# An antibody against a YlxR domain: reading the interface

A leucine closes one helix of the target, just before the chain turns into a loop rich in glycine and proline. The target is a YlxR domain-containing protein from Micrococcaceae, and the binder is an antibody Fv that covers this largely nonpolar corner.

Target sequence: MSSQHQPQRTCIGCRESTDQDQLLRWVVEGTGSWAVPDPSRCKSGRGAWLHPTPVCAARAVKRRAFRRAFRAPVDDSQVKSALAALGVPPPGGSTDSTVKRESGSEI

Starting design: VH: QVQLVQSGAEVKKPGSSVKVSCRASGGTFSKAAISWVRQAPGQGLEWMGGIIVPIDYPHYAQKFQGRVTITADASTSTAYMELSSLRSEDTAVYYCARQPTYEELTSGYVNYGFAYWGQGTLVTVSS VL: AIRMTQSPSSVSASVGDRVTITCRASQSISSYLAWYQQKPGKAPKLLIYSASSLESGVPSRFSGSGSGTDFTLTISSLQPEDFATYYCQQYYDYRYTFGPGTKVDIK

Here is the predicted structure of the unmutated complex.
């Protein structure tokens, strides 16, 4: 029996609760309210927790989960940059704009 | 035509450190994620860690935490892996590798693997 | 970390044979799986990404299937250049892991 348990945290992407050591902590920095990663868990302030997976990161961006978690508008451009570096499309981008104007086509 | 070119082979003594470089060309290094993978003689592939360059986020396999440091210099398009406190078991070929960035993909694919690999750097640790 | 296993560890086969290699993950990785071919003295070469998508320039005799925890790589008709070691790799978690490899030898 262990006398110490990992704190439980909810992933802001998939909404599942798990041990915090399975999640990457994100915090808000600067007056511009950027979401930045905090892998050492040493940065001050409110933390948001996200599975370090492209699927959960993409869901978090699409659903504006950082804004909800921090109760403020938050710039998630660094999450998007991390996804792009991993070859993952930005969420809610080209697939949400499925209709394009075509020369000579109907609507 | 993304190319990853690594520094040359090294022979090191136990207890020392080695720093291997990986210079990228023909690509978007400042927007990429670079990984380091090693392979001991006759053994399989072992991921050591990587760095997501645009957010300066290094991350490491637990086995190497505390001994490995991965950095990137966007101005020279070069990533570095430094392994300290070398032992004979660290004798291996060290590869840098990366997946395509989203901007490099022509079809908008997701979930890509390591499409680009360096030629490998042999590091031999012996007395 | 997500543990990957492969079966068999080696196989002896003749030109023209159908070869099937299995990869298993210790937890679901959805379809975040790649297959690599490696010849002695060379860097690995990506064959399959997203479990079943063929990398550009890879012959169509290679195919991949599966999702979740169980995946296969199939070579429908083995060619002389296909004698190599094959690795699976998960990239569901950003802390990537490889399978131990499967060596395909000439019979």
């Amino acid at each position: 029996m262990s006398s110490q348990h990992q704190p439980q945290r909810t992933c802001i992407g998939c909404r599942e609760s798990t041990d915090q050591d399975q999640l990457l902590r994100w915090v808000v920095e600067g007056t511009g309210s950027w979401a930045v990663p905090d892998p050492s868990r040493c940065k001050s302030g409110r933390g948001a927790w996200l599975h370090p997976t492209p699927v959960c990161a993409a869901r978090a961006v699409k659903r504006r989960a950082f804004r909800r978690a921090f109760r403020a508008p938050v710039d998630d451009s660094q999450v998007k940059s991390a996804l792009a570096a991993l070859g993952v499309p930005p969420p809610g981008g080209s697939t949400d704009s499925t209709v394009k104007r075509e020369s000579g086509s109907e609507i | 035509q993304v190319q990853l070119v690594q520094s040359g082979a090294e022979v090191k003594k136990p207890g020392s450190s080695v720093k291997v470089s990986c210079r990228a060309s023909g690509g978007t290094f400042s927007k990429a994620a670079i990984s380091w993978v090693r392979q001991a003689p006759g053994q399989g592939l072992e991921w050591m860690g990587g760095i997501i360059v645009p957010i300066d986020y290094p991350h490491y396999a637990q086995k190497f935490q505390g001994r490995v440091t991965i950095t990137a210099d966007a101005s020279t398009s070069t990533a570095y892996m430094e392994l300290s406190s070398l032992r004979s078991e660290d004798t291996a070929v060290y590869y840098c590798a990366r997946q395509p960035t989203y901007e490099e993909l022509t079809s908008g694919y997701v979930n890509y693997g390591f499409a680009y690999w360096g030629q490998g750097t042999l590091v031999t640790v012996s007395s | 970390a997500i543990r990957m296993t492969q079966s068999p560890s080696s196989v002896s086969a003749s030109v023209g044979d159908r070869v099937t290699i299995t990869c298993r993950a210790s937890q679901s990785i959805s379809s975040y799986l790649a297959w690599y071919q490696q010849k002695p003295g060379k860097a690995p070469k990506l064959l399959i990404y997203s479990a079943s998508s063929l990398e550009s320039g890879v012959p169509s005799r290679f195919s991949g299937s599966g999702s979740g925890t169980d995946f296969t790589l199939t070579i429908s008709s083995l060619q002389p250049e296909d004698f190599a070691t094959y690795y699976c790799q998960q990239y569901y978690d950003y802390r990537y892991t490889f399978g131990p490899g499967t060596k395909v030898d000439i019979k």

Residues are numbered sequentially along each chain, without an antibody numbering scheme. All structures and outcomes are computed, not measured, with each edit judged from a model of the complex.

The leucine is target L86. In the starting design, heavy-chain CDR-H1 and CDR-H2 lie along its helix, CDR-H3 follows the loop from G87 to P90, and the light chain meets target residues P52 to V55. Each trial is compared with the parent, the best design up to that point.

## The light-chain patch and the helix face

Trial 1, light-chain Y32N/Y92S, is predicted to diminish binding. In the parent, Y32 of CDR-L1 rests against target P54 and V55, and Y92 of CDR-L3 against T53. The variant cannot be placed reliably on the target. Small polar side chains probably cover this patch less well than aromatic rings, though the two edits cannot be separated.

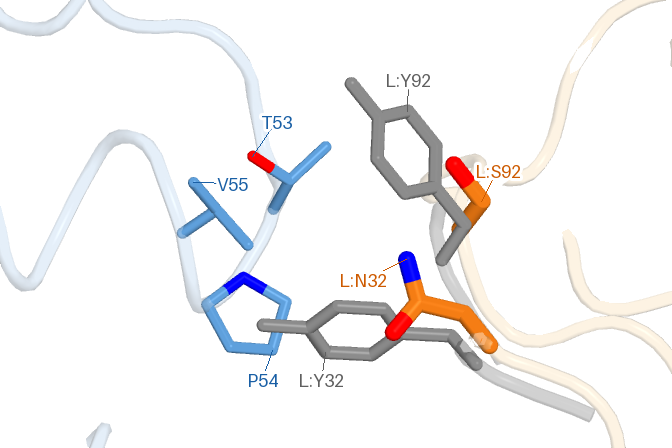
Light-chain Y32N/Y92S overlaid on the parent's pose near target T53, P54 and V55, with old side chains gray, new ones orange and target residues blue. Only one of the repeated predictions is pictured each time, with dashes for its possible hydrogen bonds; only those that persist from model to model count as bonds in the text.

Trial 2 combines heavy-chain K31F/T101E, and the predicted effect is strongly negative. K31 of CDR-H1 only grazes target A85, while T101 of CDR-H3 skims A84, A85 and G87. No dependable binding mode emerges. A bulky ring may crowd the helix, or a carboxylate may be poorly accommodated beside its alanines.

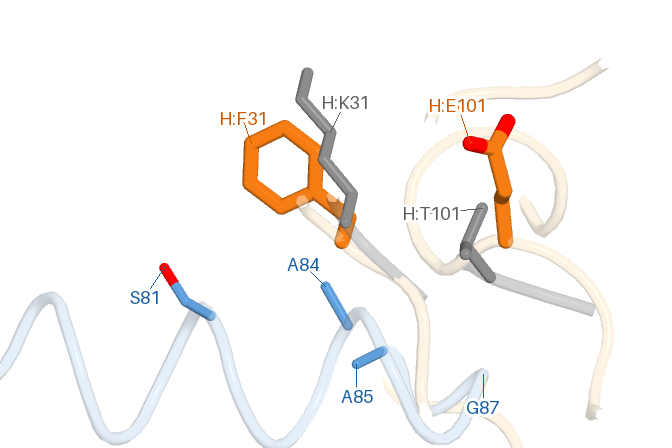
Heavy-chain K31F/T101E overlaid on the parent's pose near target S81, A84, A85 and G87.

In trial 3, heavy-chain I55F/Y109N is predicted to be highly deleterious. I55 of CDR-H2 sits against target Q78 and A82, whereas Y109 of CDR-H3 merely brushes G87 and P89. The variant's placement is uncertain. Phenylalanine may fit the helix less well than isoleucine, but the loss of the tyrosine could also be responsible.

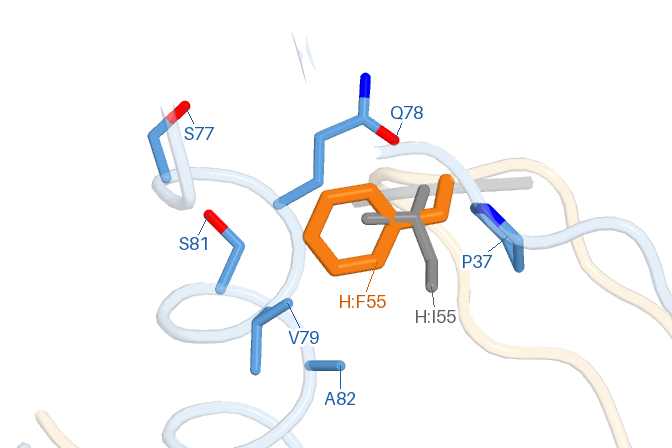
Heavy-chain I55F/Y109N overlaid on the parent's pose near target P37, Q78, S81 and A82.

## CDR-H3 and the end of the helix

With heavy-chain Y109I alone, in trial 4, predicted affinity falls sharply. The model no longer settles on a pose, and the tyrosine's faint contact with target G87 and P89 does little to explain why. Isoleucine branches close to the backbone, which might disturb the shape of CDR-H3.

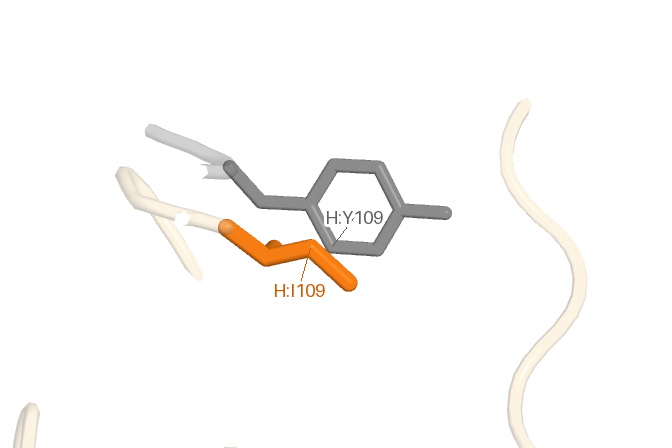
Heavy-chain Y109I, with no target residue near enough to be drawn.

Trial 5, heavy-chain P100L, is predicted to be very harmful. P100 lies early in CDR-H3, in light contact with target A85, L86 and G87, and the leucine variant has no trustworthy pose. Proline restricts backbone rotation, so its value may lie in shaping the loop.

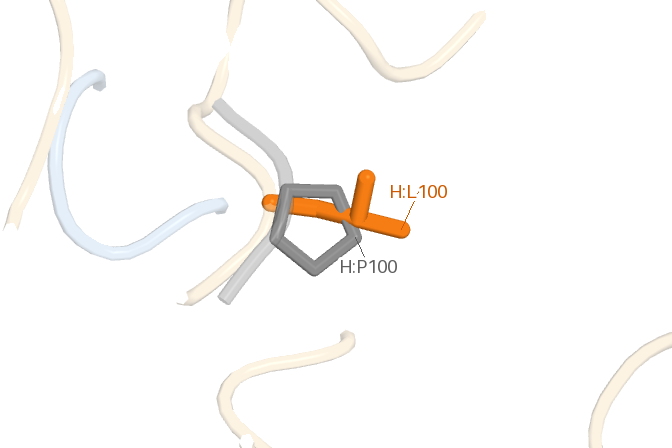
Heavy-chain P100L overlaid on the parent's pose, with no target residue near enough to be drawn.

Trial 6 pairs heavy-chain T101I with light-chain D93E and is predicted to diminish binding greatly. T101 borders target A84, A85 and G87, and D93 of CDR-L3 grazes P52 and T53. Both edits enlarge a side chain at a marginal contact. Crowding is plausible, but the complex is too uncertain to show where.

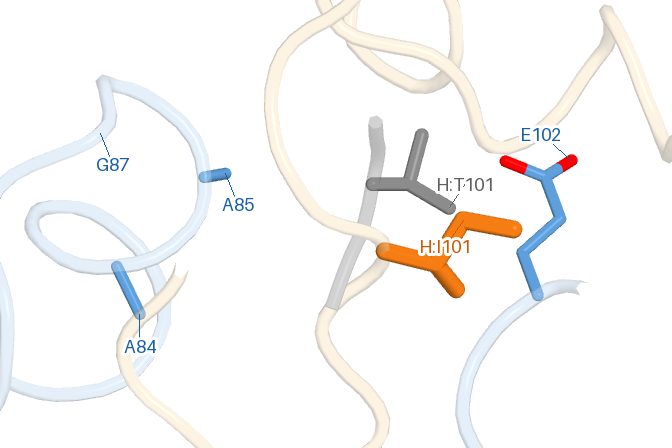
Heavy-chain T101I near target A84, A85, G87 and E102.

For trial 7, heavy-chain A33P, the predicted effect is large and negative. The CDR-H1 alanine sits directly against target A85, and the proline variant finds no convincing position. Proline adds bulk and removes a backbone NH, either of which could upset a close fit between two small residues.

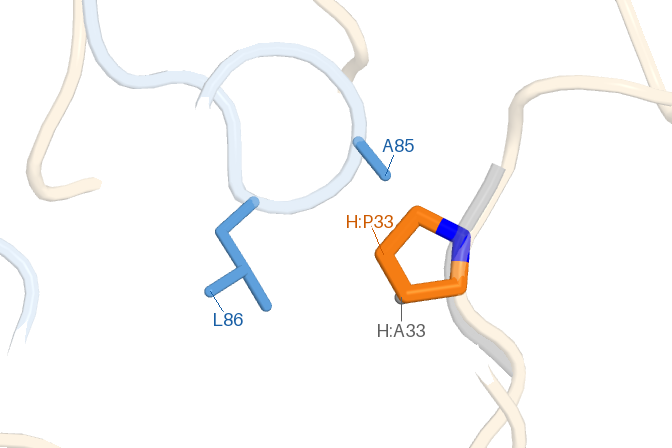
Heavy-chain A33P overlaid on the parent's pose near target A85 and L86.

Trial 8, heavy-chain Y112P, is predicted to boost binding. The tyrosine, late in CDR-H3, has no consistent contact with the target, but the proline settles against G87 and the binding pose shifts. Glycine has no side chain, so a compact ring can approach its backbone closely. Proline may also steady CDR-H3. This variant becomes the parent.

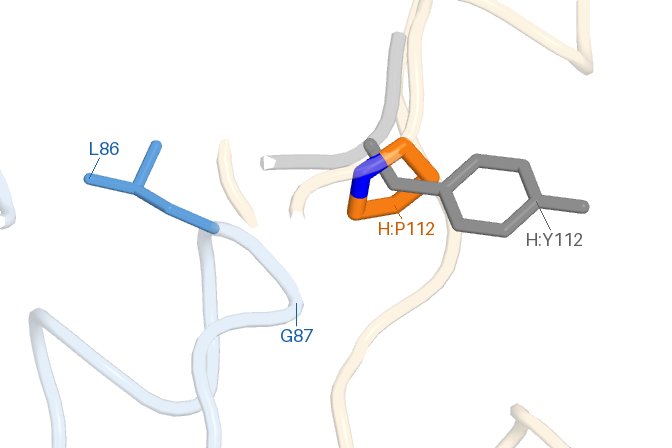
Heavy-chain Y112P near target L86 and G87.

Heavy-chain P100A, in trial 9, is predicted to be harmful. Where proline only skimmed target A85 to G87, alanine forms a backbone hydrogen bond with G87. The pose moves, bringing heavy-chain V110 against target P89 while light-chain Y94 loses its contact with L86. The new bond apparently does not repay that loss or the loop's added freedom. Both replacements at this position suggest that proline's constraint matters.

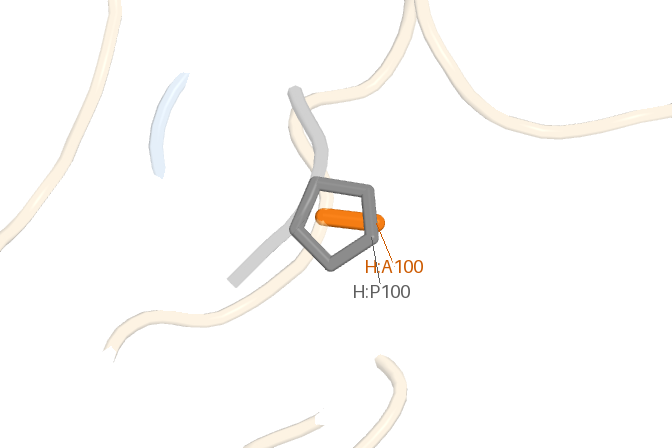
Heavy-chain P100A, with no target residue near enough to be drawn.

In trial 10, heavy-chain Y102K/P112S, predicted affinity falls. Y102 of CDR-H3 makes a backbone hydrogen bond with target A84 and spreads across A84 and the loop from G87 to P90, while P112 meets G87. Neither replacement holds a lasting contact. A flexible, charged lysine seems a poor substitute for a flat ring on this surface, although serine's share of the loss is unknown.

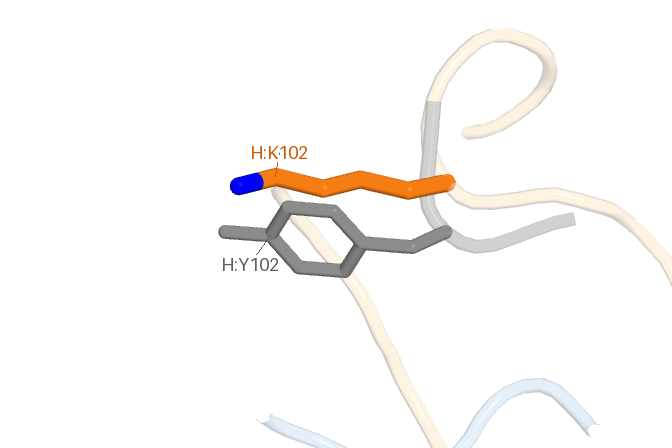
Heavy-chain Y102K, with the parent laid onto the new pose and no target residue near enough to be drawn.

## Along the helix from Q78 to L86

Trial 11, heavy-chain I55F/Q99R, is predicted to be severely deleterious. In the parent, I55 contacts target Q78, and Q99 of CDR-H3 lies against L86. The variant cannot be positioned with confidence. Arginine would bring extra length and a charge to a hydrophobic contact. I55F has also fared badly before, but never alone, so neither edit can take the blame.

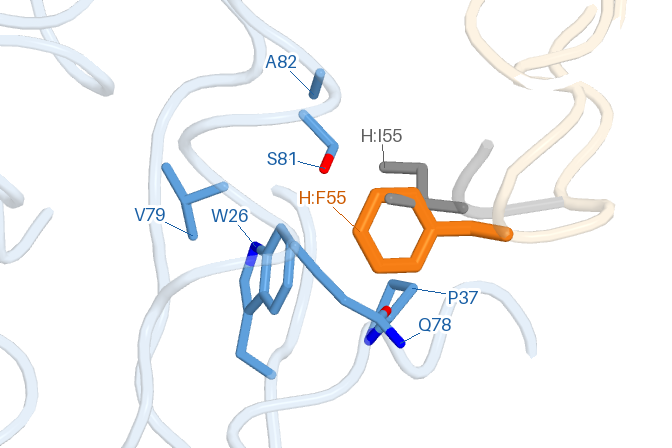
Heavy-chain I55F overlaid on the parent's pose near target W26, P37, Q78 and A82.

Heavy-chain A33V/T101S, in trial 12, is predicted to diminish binding markedly. A33 faces target A85, T101 skirts A84, A85 and G87, and these modest changes leave no reliable pose. The result agrees with limited room at position 33, as A33P suggested. However, serine also removes a methyl group that might support CDR-H3.

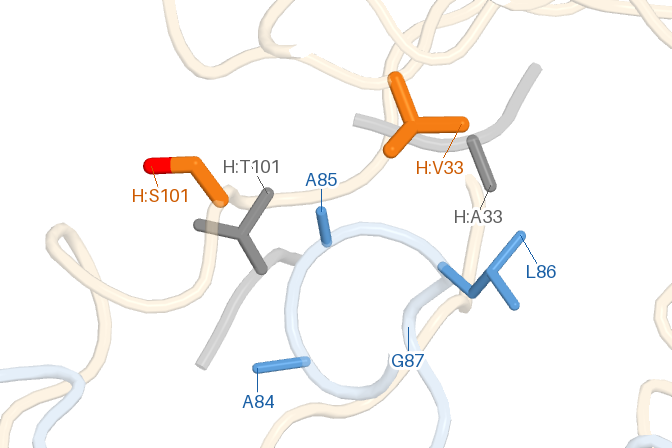
Heavy-chain A33V/T101S near target A84, A85, L86 and G87.

## The margins of the site

Trial 13 joins heavy-chain P112T with light-chain Y92N, and the predicted effect is negative. Threonine gives up the proline's contact with target G87. Y92 lightly touches T53, P54 and V55 in this parent, whereas asparagine grazes only T53. The pose shifts and, as in trial 9, light-chain Y94 comes away from target L86. Thinner coverage of both patches may account for the decline.

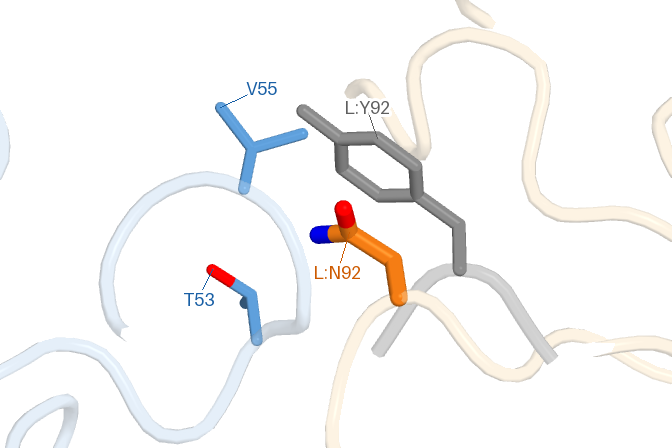
Light-chain Y92N near target T53 and V55.

Trial 14, heavy-chain P58K with light-chain Y91L, is predicted to be beneficial. Neither proline nor lysine at position 58 in CDR-H2 engages the target steadily. In CDR-L3, leucine just reaches target P54, where the tyrosine had no regular contact. So small a change hardly explains the gain, which may come from how the loops sit and cannot be assigned to either edit. Both are carried into the new parent.

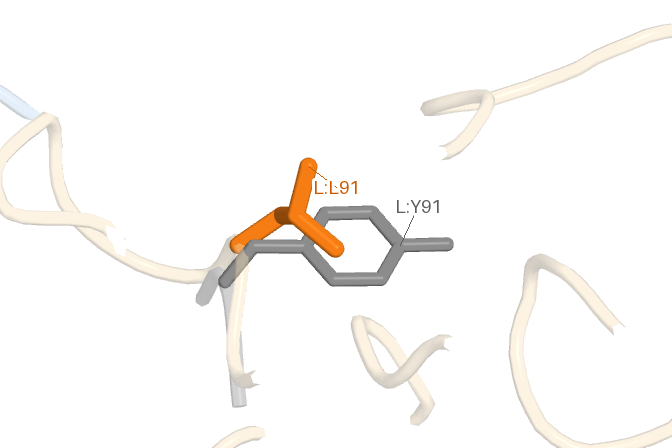
Light-chain Y91L, with no target residue near enough to be drawn.

Heavy-chain L105K, in trial 15, is predicted to be neutral. The CDR-H3 leucine leans on target G87 and the lysine does not, while heavy-chain Y102 also loses touch with V88. These contacts appear dispensable here, perhaps because lysine can turn toward solvent. The parent is retained.

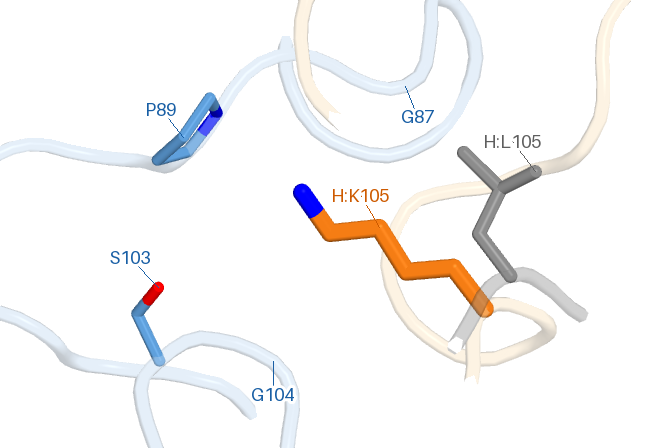
Heavy-chain L105K near target G87, P89, S103 and G104.

In trial 16, heavy-chain Y109V with light-chain Y32A is predicted to be harmful. Valine trades the tyrosine's faint contact with target P89 for one with G87, and alanine loses the contact Y32 made with V55. Uncovering V55 is a plausible cost, but valine also branches near the backbone, like the isoleucine of trial 4.

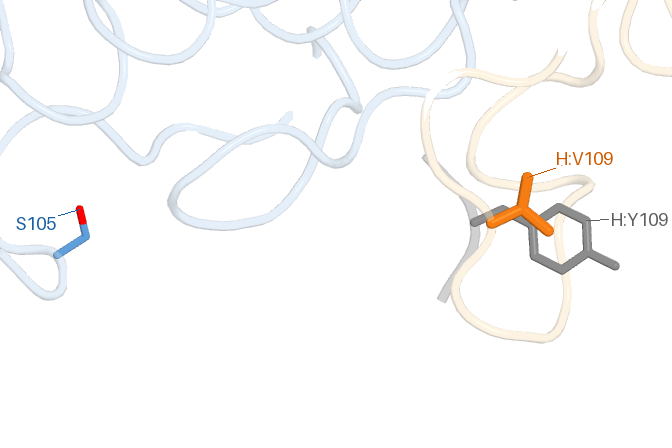
Heavy-chain Y109V near target S105.

Trial 17, heavy-chain Y109M, is predicted to be harmless, and the parent stays. Methionine drops the slight contact with target P89 at no apparent cost. Position 109 therefore seems not to need a ring. An unbranched side chain may suit the loop better than isoleucine or valine, though isoleucine was tested on an earlier parent.

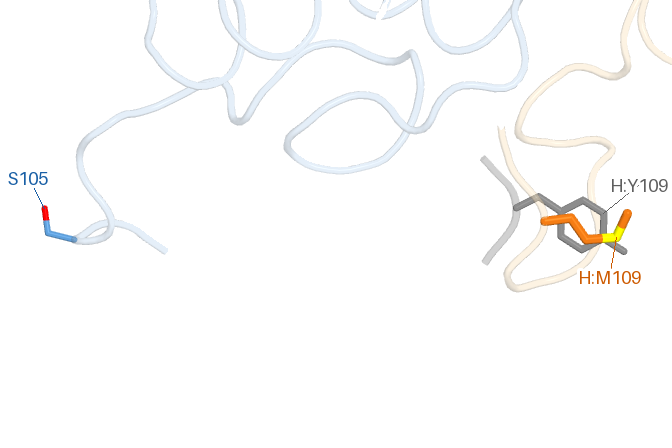
Heavy-chain Y109M near target S105.

## The whole interface

The best design comes from trial 14 and carries heavy-chain P58K/Y112P with light-chain Y91L. Its predicted binding is far better than that of the starting design, and its interface is modelled with confidence.

Final design: VH: QVQLVQSGAEVKKPGSSVKVSCRASGGTFSKAAISWVRQAPGQGLEWMGGIIVPIDYKHYAQKFQGRVTITADASTSTAYMELSSLRSEDTAVYYCARQPTYEELTSGYVNPGFAYWGQGTLVTVSS VL: AIRMTQSPSSVSASVGDRVTITCRASQSISSYLAWYQQKPGKAPKLLIYSASSLESGVPSRFSGSGSGTDFTLTISSLQPEDFATYYCQQLYDYRYTFGPGTKVDIK

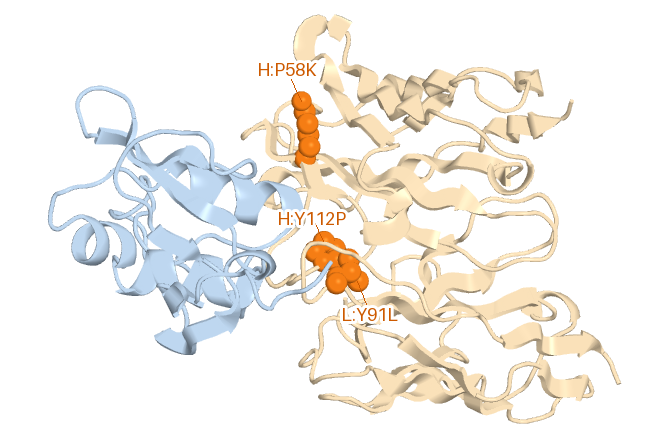
The final complex, with the target pale blue, the binder pale orange and the side chains that differ from the start shown as orange spheres.

The predictions favor close, mostly nonpolar coverage of the target's helix and the loop after it. Target L86 is met by heavy-chain I52 and Q99 and by light-chain Y94. A small heavy-chain A33 suits target A85, with heavy-chain P54 and I55 continuing along the helix and Y57 reaching target L24 and P39. In CDR-H3, the models favor the ring of Y102 over target G87 to P90, with its backbone bond to A84, and prolines at positions 100 and 112.

On the light chain, the favored design keeps Y32 and Y92 over target T53 and V55, while Y94 forms a backbone hydrogen bond with P52. The evidence for these first two tyrosines, and for heavy-chain I55, Q99, T101 and Y102, comes from paired edits.

The predictions tolerate lysine at heavy-chain 105 and methionine at 109. They argue against added bulk at heavy-chain 33, isoleucine at 109, replacing either CDR-H3 proline, and trading the contacting tyrosines for small or charged residues.